# Designing a minibinder for a gammaproteobacterial aminopeptidase

The starting design was a 63-residue helical minibinder, modelled against an aminopeptidase from Gammaproteobacteria, possibly just one domain of it. Every structure and binding outcome here came from prediction, and nothing was measured.

Target sequence: MRKDKQKVIGEPMSDEQVAAFLNARPYADESVEQHILTRAYRGLRIEDFERFLVMFKAEGYDLNATDREGKTFLDTVRQHSRGEEYVAALEAAGAR

Starting binder: SPELTFEQEDQIIKREAFKYKGLMKTEKEKEFVASQIAKLLKKMGANEVRPAFVLEKIEEFLQ

Predicted complex (target, then binder):
Amino acid sequence: MRKDKQKVIGEPMSDEQVAAFLNARPYADESVEQHILTRAYRGLRIEDFERFLVMFKAEGYDLNATDREGKTFLDTVRQHSRGEEYVAALEAAGAR
Amino acid sequence: SPELTFEQEDQIIKREAFKYKGLMKTEKEKEFVASQIAKLLKKMGANEVRPAFVLEKIEEFLQ
């Protein structure tokens, strides 16, 4: 049994499943944008994350909202060693 | 029903990463463990957490 999973094929989420990430609620004094973006980053494969960003902006959320330290979500993802595609997606969506 | 917080999810990932520390010598072994942890989180009622993110956290915690 050596059928391995080198090809990373995630199953696409429906638009409804992706949009549900917009319903995440912050705990404590966390920025709503930071919370929603973090939940989506942790959970969505890159193709679904790209669709999520369209929906996120359509709801009027600020992609460049900062956390308590003045950092944008893009700043945070840039520090992740496996975040390269997500950085590109965020930049394409207008993140700074 | 209450969701796991980011911290709770991360603590589970951390616990599991240390449990298998000596058993993740290759990238394929790390990917397999990350996939199993993602499945564990789903069974525990956590939000969807992708295996590649879990792998990122494993590497962070075991540094």

The binder sat across an arginine-rich surface. On its first helix, Phe6 lay against target His35, Thr38, Arg39 and Arg42, while Glu9 formed salt bridges with both arginines and Asp10 with Arg42. From a binder loop, Arg50 hydrogen-bonded to the target backbone at Tyr41, Arg42 and Leu44, and to Tyr86.

On the third helix, Phe53 rested on target Tyr41 and Arg42. Binder Leu55, Glu56 and Glu59, along with Glu27 from the second helix, gathered around target Arg82. Each variant was compared with its parent, the best design up to that point.

## The central patch and its edges

With F32Y/F53E, predicted affinity fell sharply, and no reliable pose emerged. Binder Phe32 had made no steady target contact, whereas Phe53 had covered target Tyr41 and Arg42. Replacing that ring with a carboxylate was the likelier cause, even with an arginine nearby, though Tyr32 could have contributed. The starting design remained the parent.

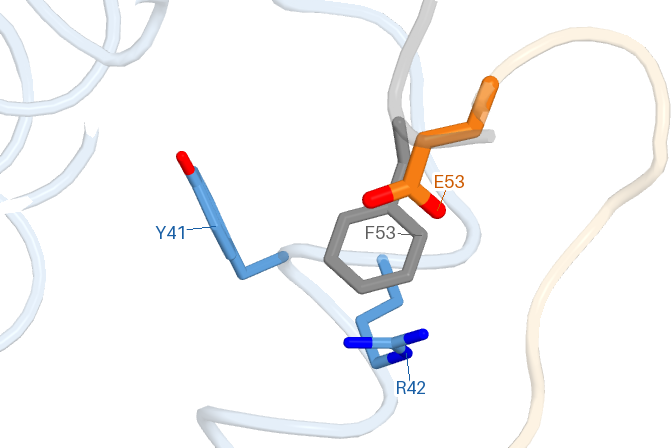
F53E is shown beside target Tyr41 and Arg42, with the old side chain gray, the new one orange and target residues blue. Here and below, any dashes link polar atoms that lie close in one sampled model; the text goes by what most predictions agree on, which may be fewer bonds.

E31N/R50K/L55K also ranked far worse and could not be placed confidently on the target. Lysine keeps the charge of binder Arg50 but lacks its flat guanidinium group, which can donate hydrogen bonds in several directions. Lys55 also put a positive charge where leucine had touched target Arg82. Either could have mattered, while Glu31 had no steady contact to lose.

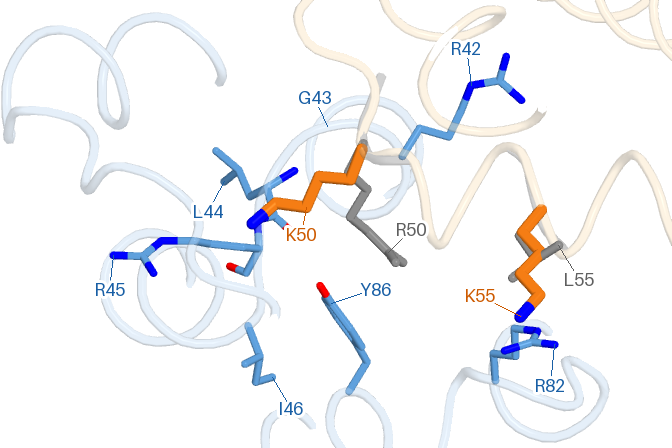
R50K and L55K are overlaid on the parent's pose, near target Arg42, Leu44, Arg82 and Tyr86.

T5L/S35L left predicted affinity about level. Binder Leu5 leaned on target Tyr27 as threonine had, and Leu35 reached target Lys7. Binder Glu31 and Pro51 met target Val8, and Glu56 gained a hydrogen bond to His80. The extra contacts brought no clear benefit, and the mutations were not kept.

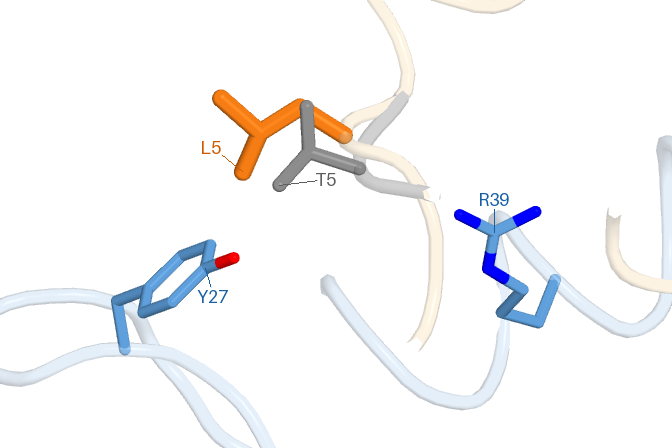
T5L is drawn with target Tyr27 and Arg39.

## Around target Arg39 and Arg42

Predicted affinity decreased steeply for E9D/D10S. The shorter Asp9 still paired with target Arg42 but no longer with Arg39, and Ser10 gave up its predecessor's salt bridge to Arg42. A new hydrogen bond from binder Asn47 to Arg39 apparently did not compensate. Both the reach and the charge of this acidic pair seemed useful.

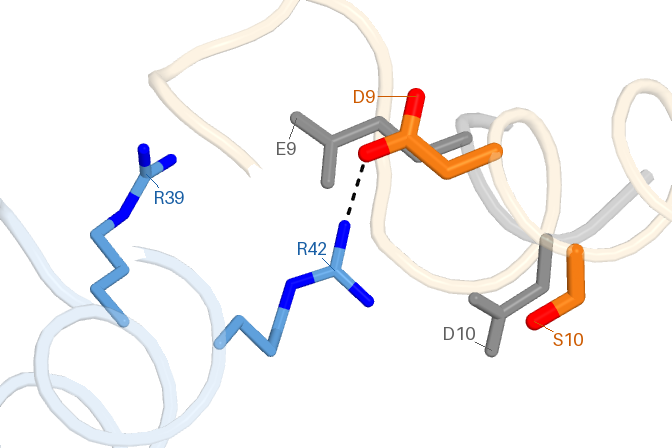
E9D and D10S appear alongside target Arg39 and Arg42.

F6D/E27Q/K28R scored far below the parent. Binder Asp6 gained a salt bridge to target Arg39 and still touched Arg42, but lost the ring's contacts with His35 and Thr38. Gln27 only grazed Arg82, where glutamate had formed a salt bridge, and position 28 stayed off the target. Another charge pair was probably a poor trade for nonpolar coverage at position 6.

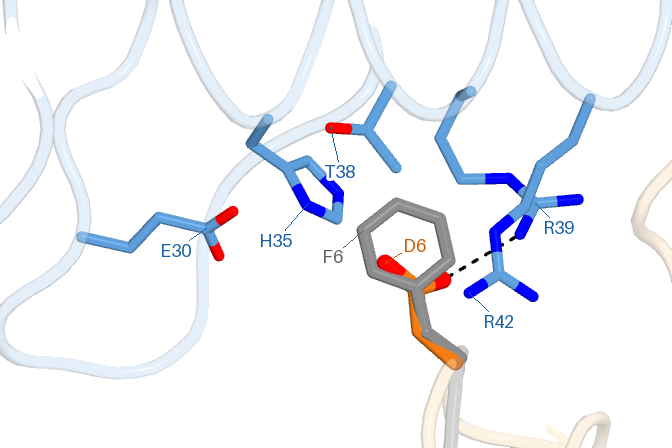
F6D is shown among target His35, Thr38, Arg39 and Arg42.

## The Arg82 side and the first helix

E27D/N47Q/E56K was computed to be strongly unfavorable. Binder Glu56 had hydrogen-bonded to target Ser81 and to the backbone of Ser81 and Arg82, whereas Lys56 merely lay against His80 and Ser81. Asp27 lost the Arg82 salt bridge, and Gln47 added contact with target Phe21. The charge reversal was a plausible culprit, since lysine cannot accept hydrogen bonds as a carboxylate does.

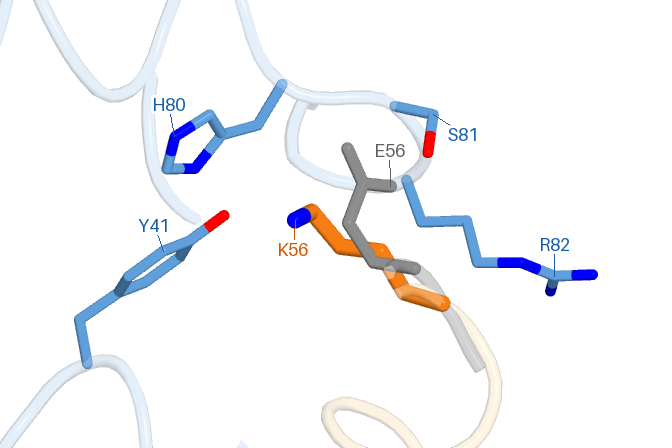
E56K is drawn next to target His80, Ser81 and Arg82.

For F6I/D10L/E48R, predicted affinity fell a long way, leaving no dependable pose. The variant swapped the ring at binder position 6 for a β-branched side chain, removed the Asp10 salt bridge, and put a positive charge where Glu48 had skimmed target Arg42 and its surroundings. Their effects could not be separated.

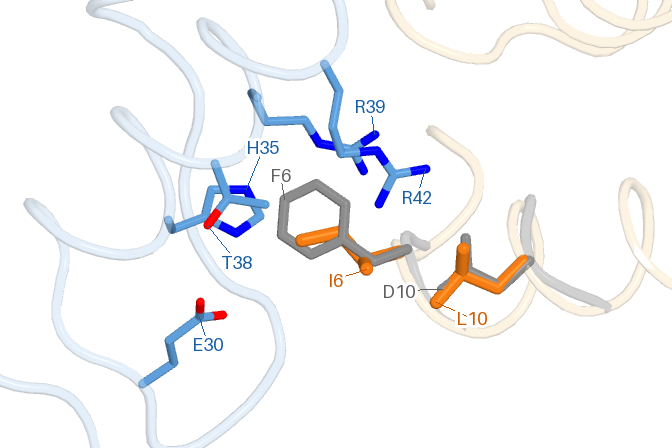
F6I and D10L are shown with target His35, Thr38, Arg39 and Arg42.

F6Q/K28H/F32I ranked worse than the parent. Binder Gln6 kept contact with target Arg42 but let go of His35, Thr38 and Arg39. Positions 28 and 32 made no steady contact before or after, so the likeliest reading was that a polar side chain filled the site at position 6 poorly.

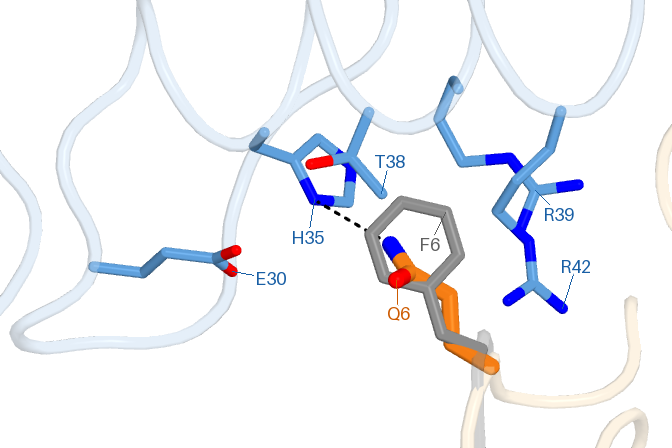
F6Q is pictured against target His35, Thr38, Arg39 and Arg42.

E9A/F53L brought a large decrease in predicted affinity, and the complex was no longer modelled with confidence. Alanine could not replace the salt bridges of binder Glu9, and leucine lacked the flat face that Phe53 had offered target Tyr41 and Arg42. With both changed together, whether leucine alone would be tolerated stayed open.

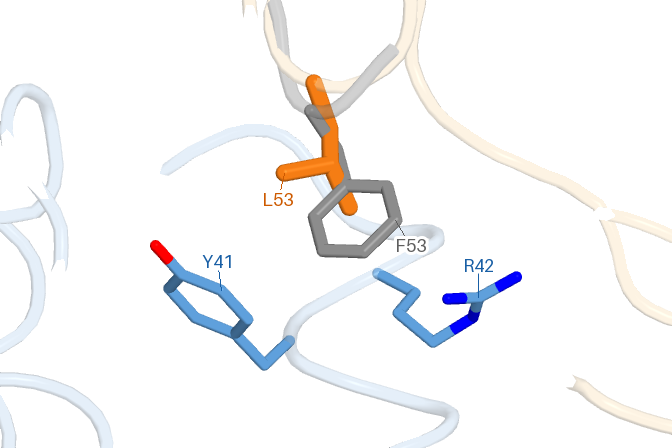
F53L is shown beside target Tyr41 and Arg42.

## The second helix and the flanking contacts

With E27K/K30L, predicted affinity rose, and the variant became the parent. Binder Lys27 lost the salt bridge to target Arg82, and position 30 had no steady target contact as either residue. Elsewhere, binder Arg50 gained contact with Leu44, and Glu56 a hydrogen bond to His80. These contacts did not clearly explain the gain. The Glu27 bridge was evidently dispensable here, which pointed to other mutations in the earlier losses involving position 27.

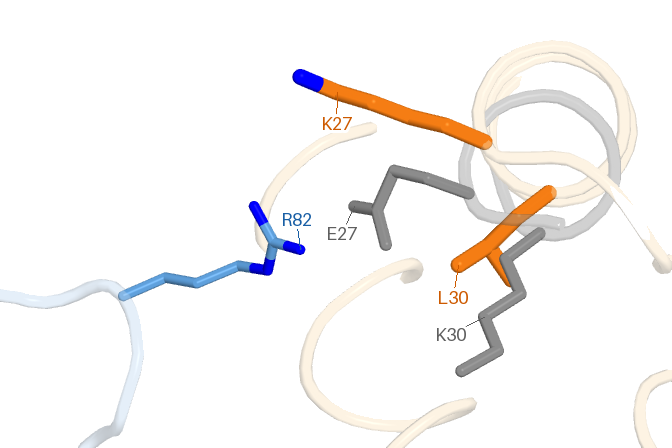
E27K and K30L are drawn with target Arg82.

F6L/L55M/E56D scored above that parent and replaced it. Binder Leu6 touched the same target residues as phenylalanine, so an aromatic ring was not required there, and Met55 stayed against Arg82. Asp56 traded the parent's hydrogen bonds with Tyr41 and His80 for a salt bridge to Arg82 and a hydrogen bond to its backbone. That pairing may have outweighed lost contacts of binder Asn47 with Arg39 and Arg50 with Arg42, though no mutation was tested alone.

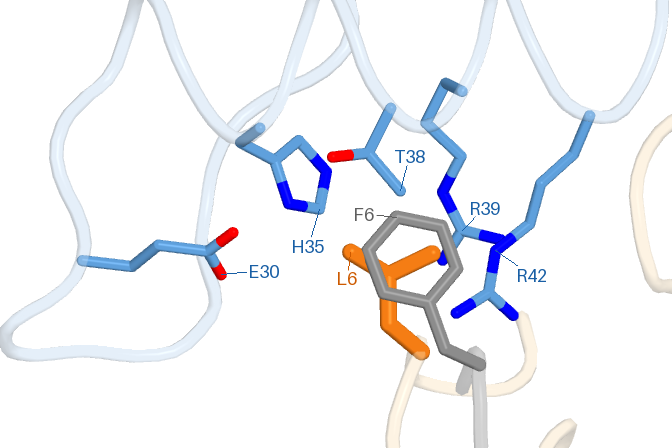
F6L is shown among target His35, Thr38, Arg39 and Arg42.

Predicted affinity decreased with L6Y/V49I. Binder Tyr6 kept leucine's contacts and extended to target Tyr27 and Glu30, adding hydrogen bonds, while Ile49 settled against Arg42. However, binder Arg50 exchanged contact with Leu44 for Tyr41, and Asp56 lost its contact with His80. The bulkier residues may have shifted the binder unfavorably, and they were not retained.

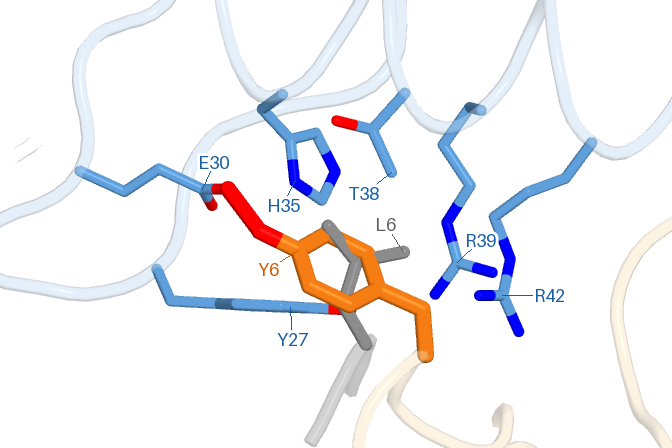
L6Y is drawn with target Tyr27, Glu30, His35, Thr38, Arg39 and Arg42.

E9D/F53D/M55Y ranked far below the parent and yielded no trustworthy pose. Shortening binder Glu9 had earlier cost the bridge to target Arg39. Here it came with a small acid in place of the ring on Tyr41 and Arg42, and a bulkier residue beside Arg82, so several contacts were at risk together.

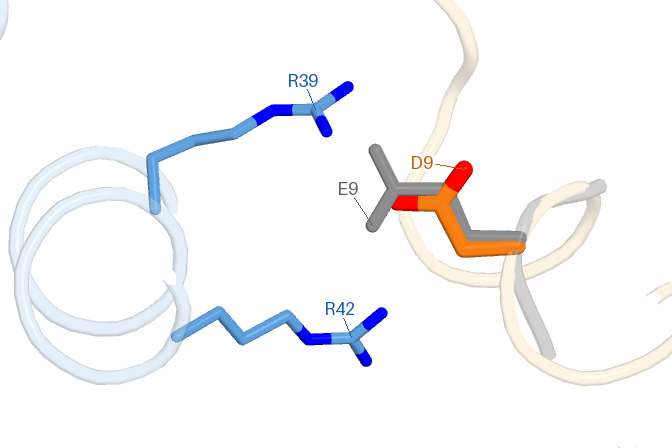
E9D is overlaid on the parent's pose, beside target Arg39 and Arg42.

L6A/E9I was likewise computed to be highly unfavorable, with the binder's placement uncertain. Alanine was probably too small to span target His35 through Arg42 as Leu6 had, and isoleucine had no charge to pair with the arginines.

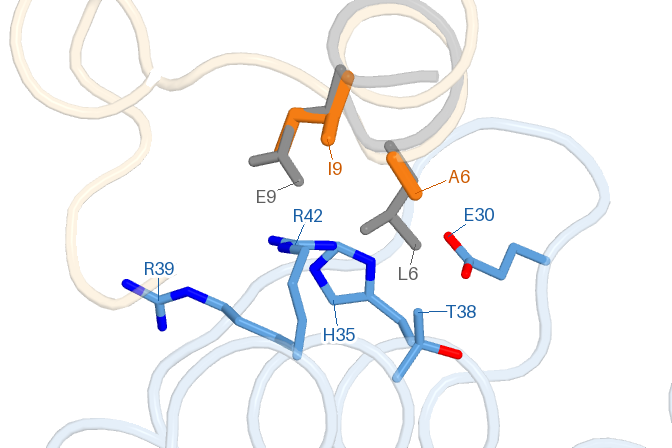
L6A and E9I appear with target His35, Thr38, Arg39 and Arg42.

## The binder loop and third helix

Predicted affinity increased with E48Y/E60I, which was carried forward. Binder Glu48 had only brushed target Arg42 and Gly43, but Tyr48 lay against Gly43, whose lack of a side chain can leave room for a ring. Ile60 came lightly against Gln79 and His80. Binder Val49 also gained contact with Arg42, Phe53 with His80, and Asp56 a hydrogen bond to the Ser81 backbone. The pair seemed to seat the binder more closely.

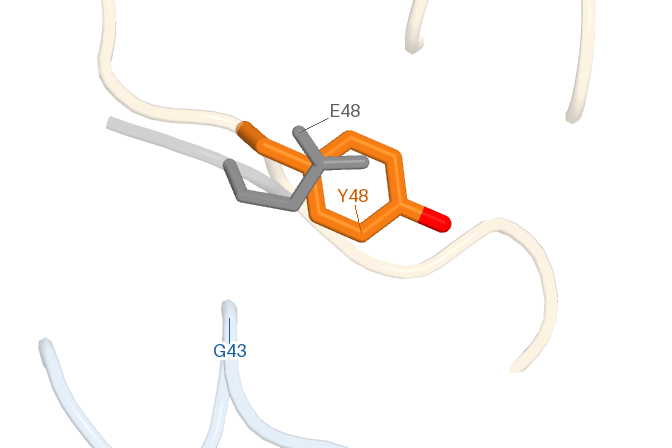
E48Y is shown next to target Gly43.

L6I/K39R/F53E scored far below the new parent, and no convincing pose was found. Binder Lys39 had made no steady contact, and Ile6 changed the shape of a well-fitting leucine. Glu53 removed a ring that by then touched target Tyr41, Arg42 and His80, making it the main suspect, although isoleucine at position 6 had also appeared in an earlier large loss.

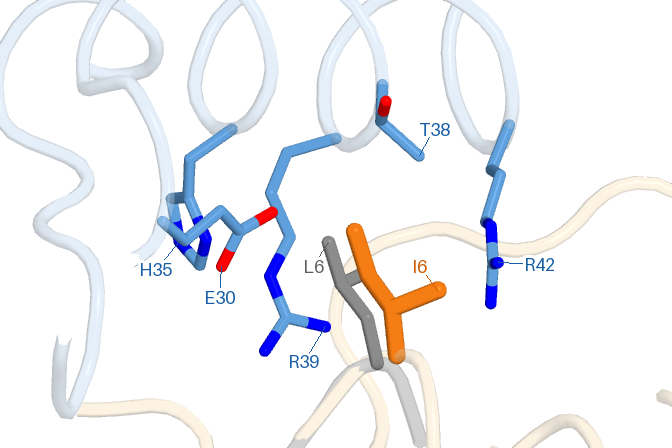
L6I is overlaid on the parent's pose, near target His35, Thr38, Arg39 and Arg42.

With L4R/F53Q, predicted affinity fell heavily and the pose was again unreliable. Binder Leu4 had bonded to target Arg39 through its backbone, which arginine could in principle also do, though at the price of neighboring positive charges. Gln53 removed the ring without adding charge, consistent with a need for aromatic packing there. The parent stood.

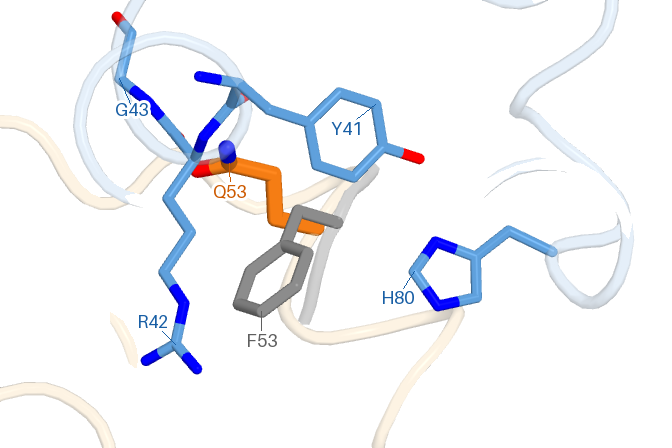
F53Q is overlaid on the parent's pose, with target Tyr41, Arg42, Gly43 and His80.

## What this target wants

The best design carried F6L/E27K/K30L/E48Y/L55M/E56D/E60I. It ranked far better than the start, with a confidently predicted interface.

Final binder: SPELTLEQEDQIIKREAFKYKGLMKTKKELEFVASQIAKLLKKMGANYVRPAFVMDKIEIFLQ

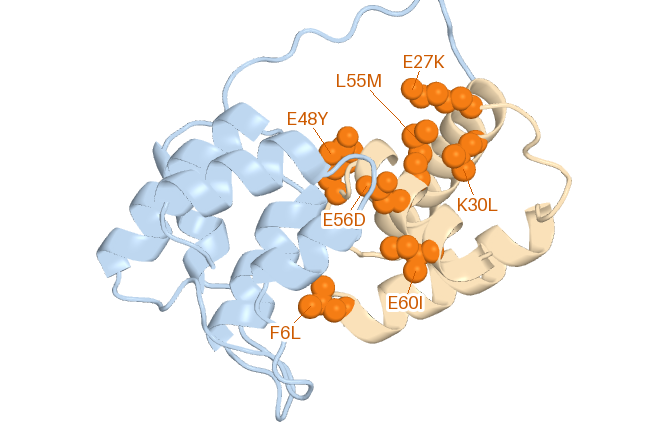
The whole final complex is shown with the target pale blue, the binder pale orange and the side chains that differ from the start as orange spheres.

The predictions favored nonpolar packing surrounded by well-placed acids. On the binder's first helix, that meant leucine or phenylalanine at position 6, Glu9 long enough to reach target Arg39 and Arg42, and Asp10 beside Arg42. In the center, they favored keeping Arg50 for its hydrogen bonds and Phe53 over Tyr41, Arg42 and His80. Every variant that replaced Phe53 fell sharply, though each carried other mutations.

Near target Arg82, the favored arrangement was a nonpolar residue at binder position 55 and an acid at 56, with the untested Glu59 supplying another salt bridge. Tyr48 against Gly43 and Ile60 were favorable as a pair. Binder Lys57 remained close to target Arg42, a possible repulsion that was never probed.

The predictions argued against small or polar residues at position 6, shortening or neutralizing Glu9, and positive charges at 55 or 56. Extra contacts alone were a poor guide, since the variant with Tyr6 gained hydrogen bonds and still ranked worse.